A binder for this site had to satisfy exposed backbone along the target's strands, cover nonpolar side chains and accommodate a patch of mixed charges. The target was a bacterial bifunctional deaminase-reductase C-terminal domain-containing protein from the Terrabacteria group, possibly a single domain of it.

Target sequence: MSLDGFIAGPDDSMDWAFAYGETTSLANETMKRIGAILAGRRWYQLATERWNGVGGIYGGAYDGRVFVLTHRPSDKSEDPRINFVSDGIEEAVATAQTAAGDRDVGIFGASLSQQCLQAGLLDEIVIHLAPVLLGGGVELFSGGDGKRIDLERISLGKGEQLTDLRFRVVKQ

Starting minibinder, 63 residues: MTPDEAERAERAEQGQGYIYVESFDPQTVALYRRLLEEAEAAGDEEAVARVKREFHEIMRAYL

All structures and outcomes here were computed, with predicted complexes scored at the interface, rather than measured. Each round was compared with the best design so far, called the parent sequence. Changes always refer to the binder, which had three helices and one strand.

Round 1 made F24M/M59F. Binder loop residue F24 had rested against target H128 and L162, and M59, in the third helix, against target M14. The score was essentially unchanged, so the parent sequence stayed. M24 only grazed the target, while F59 added target I7 and A8, so a loss may have offset a gain.

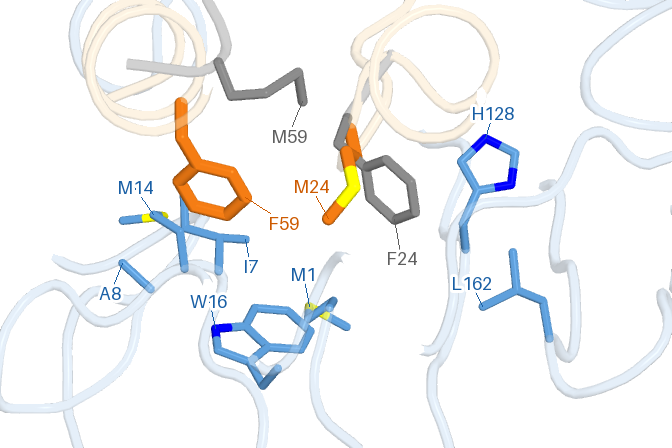
F24M/M59F, with old side chains gray, new ones orange and target residues, including I7, M14 and H128, blue. Here and below, any dashes link polar atoms that lie close in one sampled model; the text follows the consensus of the predictions, so the two can differ.

Round 2 tried E22L/E57D. The binder's strand residue E22 had hydrogen-bonded to target Y58 and H128, and its third-helix E57 had formed a salt bridge with target R50. The variant was inferior by the score and was dropped. D57 kept the bridge. L22 met target G106, F108 and V126 and gained a backbone bond to I107, but leucine cannot make side-chain hydrogen bonds, a possible cause of the decline.

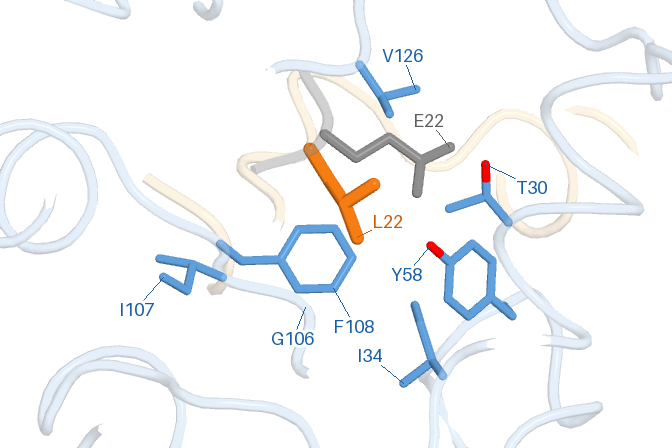
E22L with target Y58, G106, F108 and V126.

Round 3 made Y18F in the strand, where the tyrosine had lain against target D123 and E124. This design was superior by the score and became the parent sequence. F18 kept those contacts and the backbone bonds, and also reached target R168. Losing the hydroxyl may have let the ring settle better against this charged patch.

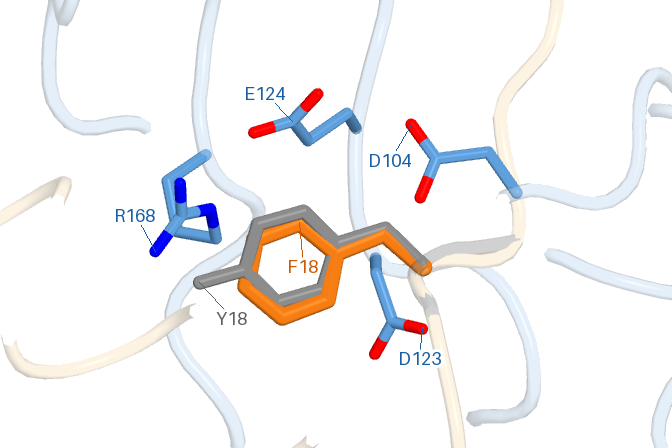
Y18F with target D104, D123, E124 and R168.

Round 4 introduced Y20V/P26L. Binder strand residue Y20 had touched target T30 and G106, among others, and hydrogen-bonded to target Y58. Binder P26, in the second helix, had met target A27 and H128. By the score the pair was superior, and both were carried forward. V20 lost those side-chain contacts but preserved the backbone pairing, while L26 added target T24 and L162. Leucine's reach may have helped, though neither change was tested alone.

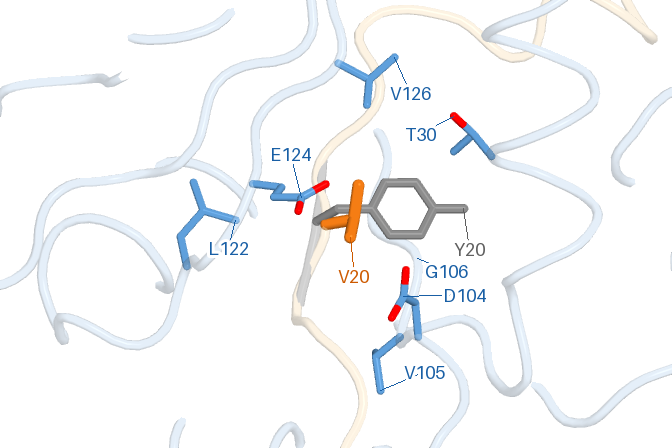
Y20V with target T30, D104, V105 and E124.

Round 5 tested V21L/Y62I. In the binder's strand, V21 had contacted target I107, S113 and L122, and in its third helix, Y62 had contacted target W43 and F108. The result was level with the parent sequence, which stood. L21 added target F108, L140 and F141, whereas I62 lost target W43 and a backbone bond to G109, perhaps cancelling the gain.

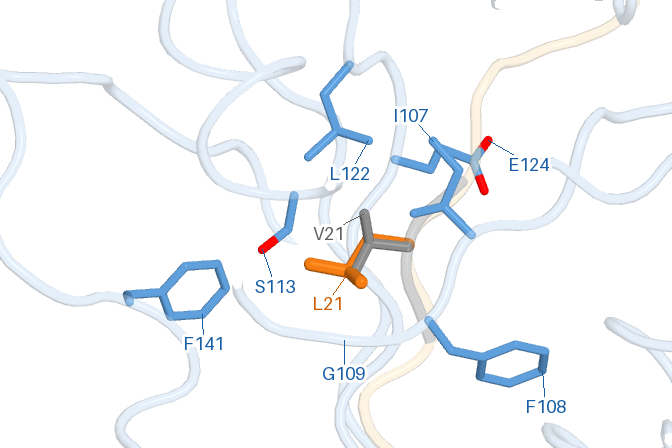
V21L with target I107, F108, L122 and F141.

Round 6 brought R8K/I58V. The binder's first-helix R8 had bridged to target D104 and E124, close to several target arginines, and its third-helix I58 had touched target W51. The score hardly moved, and neither change was kept. V58 still reached W51, but K8 made no lasting contact. Relief from repulsion may have balanced the lost salt bridges.

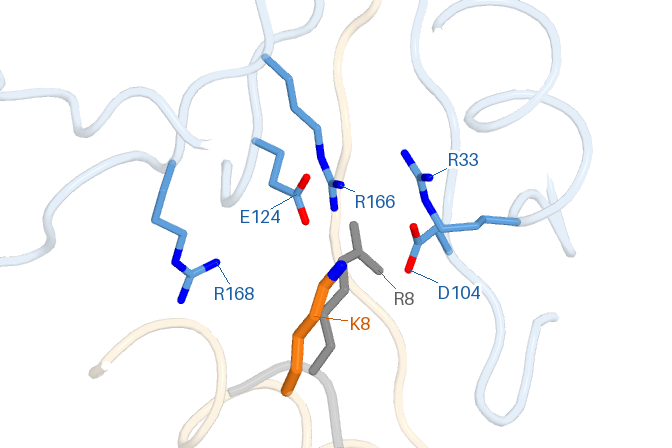
R8K with target R33, D104, E124, R166 and R168.

Round 7 made F18R/S23D. Binder F18 had leaned on target D123, E124 and R168, and binder loop residue S23 had bonded to the backbone of target V126 and H128. The variant scored comparably and was set aside. R18 formed salt bridges with target D104 and E124, and D23 added a bond to the backbone of target M1. Nearby target R33 and R166 may have blunted the benefit of a positive charge.

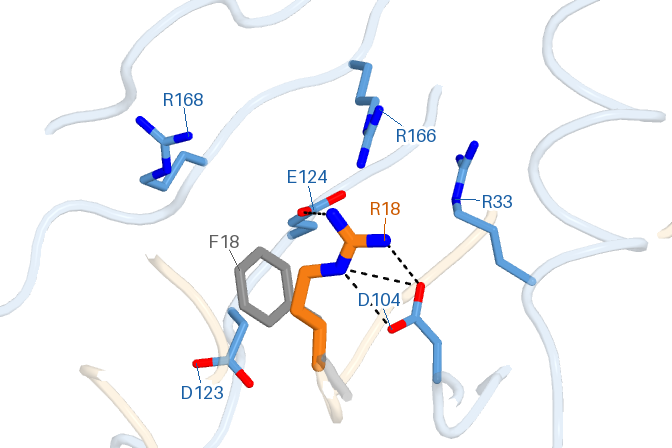
F18R with target R33, D104, E124 and R166.

Round 8 tried G17Y/L26Q. Binder loop residue G17 had made backbone bonds to target Q97 and G101, and binder L26 had covered target T24, A27, H128 and L162. Inferior by the score, the pair was discarded. Y17 lay against target G101 through R103 but lost the G101 bond. Q26 exchanged target T24 and A27 for bonds to the backbone of target Y20 and E22. Losing either glycine's flexibility or leucine's nonpolar surface could have been responsible.

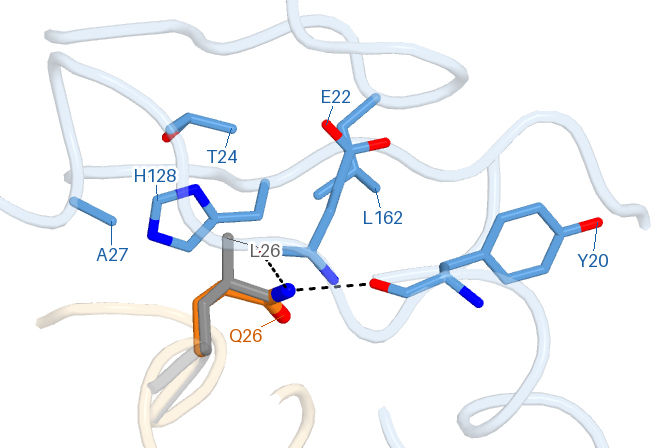
L26Q with target Y20, E22, H128 and L162.

Round 9 combined R8W/V20Y. Binder R8 had paired with the charges of target D104 and E124, and binder V20 had touched the same residues. This design proved inferior by the score, and the parent sequence remained. W8 lay on target E124 and R168, binder E7 lost its bridge to that arginine, and Y20 regained its bond to target Y58. Since R8's bridges had been dispensable in round 6, bulk at one or both positions seemed the likelier problem.

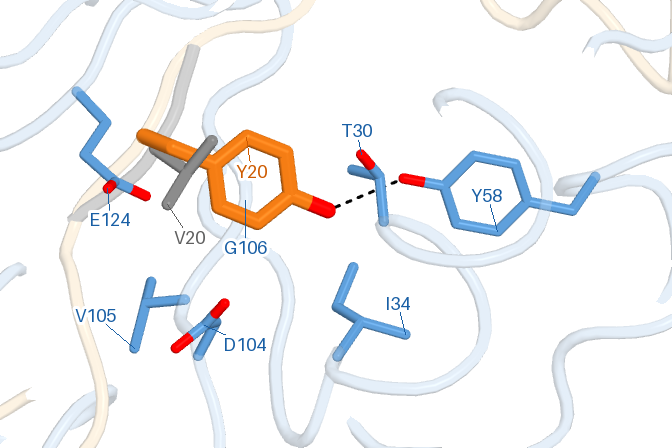
V20Y with target T30, Y58, G106 and E124.

Round 10 made F24I/I58Q. Binder F24 by then sat against target M1, I7 and W16, and binder I58 against target W51. The score was about the same, so neither was retained. I24 shifted to target H128, while Q58 kept W51 and bonded to the backbone of target G56, suggesting room for a polar group there.

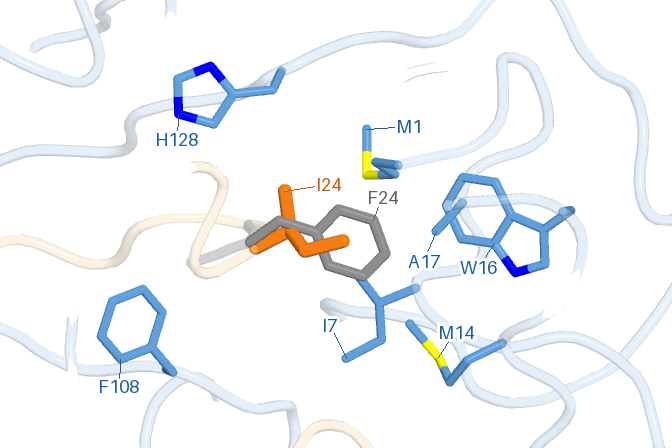
F24I with target M1, I7, W16 and H128.

Round 11 tested I19V in the strand, where isoleucine had touched target V93, Q97, V105 and L122. The two designs scored alike, and isoleucine stayed. V19 traded target V93 and V105 for I107 and kept its backbone bonds, which probably mattered more than the missing carbon.

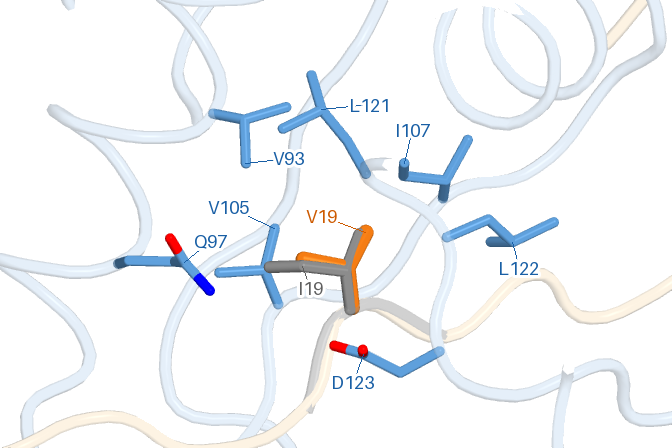
I19V with target V93, Q97, I107 and L122.

Round 12 introduced F24D/A61L. Binder F24 had contacted target M1, I7 and W16, and A61, in the binder's third helix, had met target W43 and L46. The outcome was a near tie, leaving the parent sequence in place. D24 bonded to the backbone of target M1, and L61 extended to target A47 and W51, possibly compensating for the lost ring.

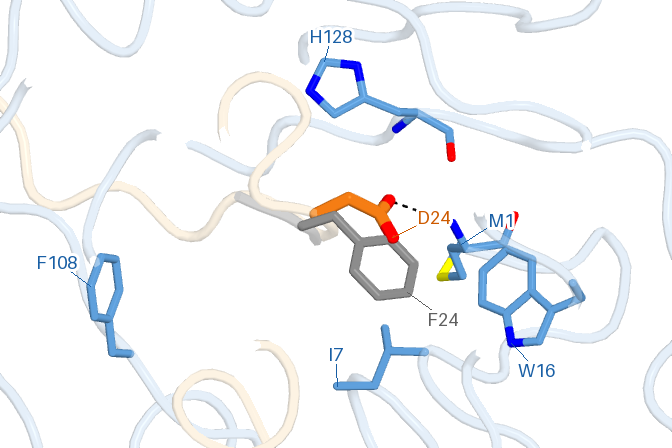
F24D with target M1, I7, W16 and H128.

Round 13 made F55L in the third helix, where the ring had spanned target M14, A17 and F18. The score held steady, and the change was not adopted. L55 kept only target F18, but binder V29 and V51 picked up target A17 and F18, respectively, and may have filled the gap.

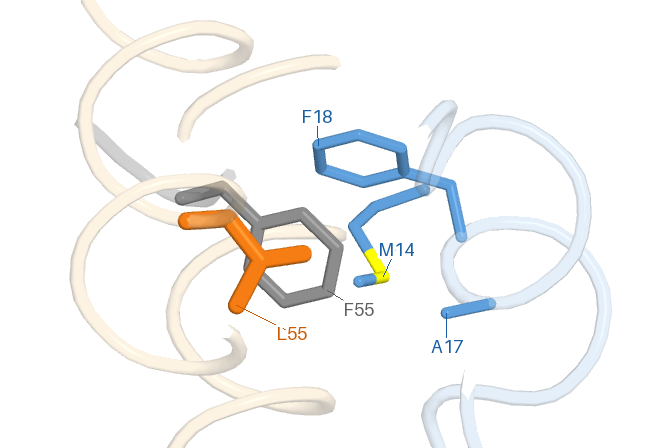
F55L with target M14, A17 and F18.

Round 14 tried V21R/R60A. Binder V21 had rested on target I107, S113 and L122, and the binder's third-helix R60 had bridged to target D12 near target R42. No clear difference in score emerged, and the parent sequence stood. R21 hydrogen-bonded to target S113 and the backbone of I107 and L140, which may have made its charge tolerable. A60 gave up both an attraction and a repulsion.

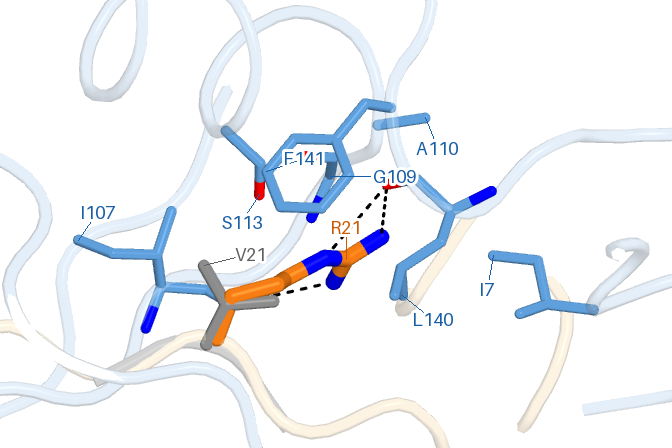
V21R with target I107, S113, L140 and F141.

Round 15 brought Q16Y/Q27M. The binder's loop residue Q16 had only brushed the target, while its second-helix Q27 had hydrogen-bonded to target A27 and N28. The pair was equivalent by the score and was not kept. Y16 remained peripheral, and M27 lost the bonds but still touched target M31 and Y58, so that packing may have sufficed.

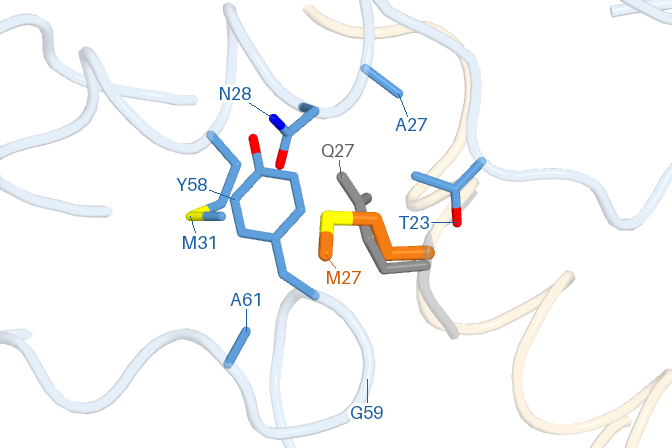
Q27M with target A27, N28, M31 and Y58.

Round 16 made D4Y/H56N. The binder's first-helix D4 had bridged to target R166 and R168 but sat near the like charge of target E124. Its third-helix H56 had touched target M14 and bonded to the backbone of target D12. The variant was superior by the score, and both changes were kept. Y4 hydrogen-bonded to target E124 and R166 and lay against I154 and R168, while N56 bonded to target D15 and the backbone of M14. Removing the repulsion or adding these bonds could explain the gain, which could not be assigned to either change.

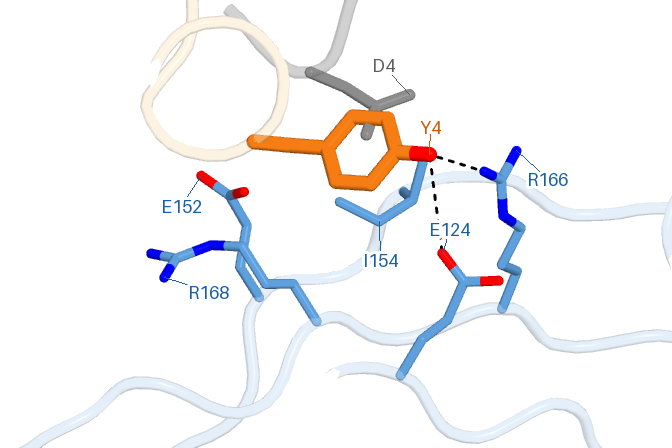
D4Y with target E124, E152, I154, R166 and R168.

The best design carried D4Y/Y18F/Y20V/P26L/H56N. It was far superior to the start by the score, and its interface was predicted with confidence.

Final sequence: MTPYEAERAERAEQGQGFIVVESFDLQTVALYRRLLEEAEAAGDEEAVARVKREFNEIMRAYL

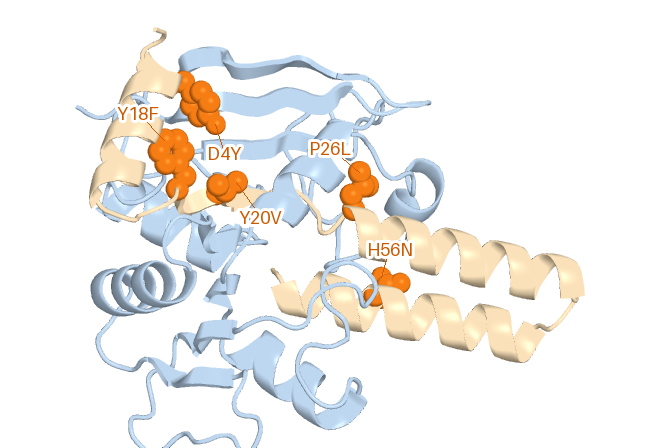
The whole final complex, with the target pale blue, the binder pale orange and side chains that differ from the start as orange spheres.

The predictions favored a binder whose residues 18 to 23 paired through the backbone with target V105 and I107 on one side and D123, E124 and V126 on the other. Along that binder strand, phenylalanine was preferred to tyrosine at 18, the only gain traced to a single change. Paired changes pointed to a compact valine at binder position 20, a hydrogen-bonding glutamate at 22, a nonpolar leucine at 26, and neutral hydrogen-bonding side chains at 4 (tyrosine) and 56 (asparagine). Binder positions 19, 21, 24, 55 and 58 tolerated the alternatives tried, and extra contacts alone did not ensure better predicted binding. The combinations to avoid were leucine at 22 with aspartate at 57, tyrosine at 17 with glutamine at 26, and large aromatic side chains at both 8 and 20.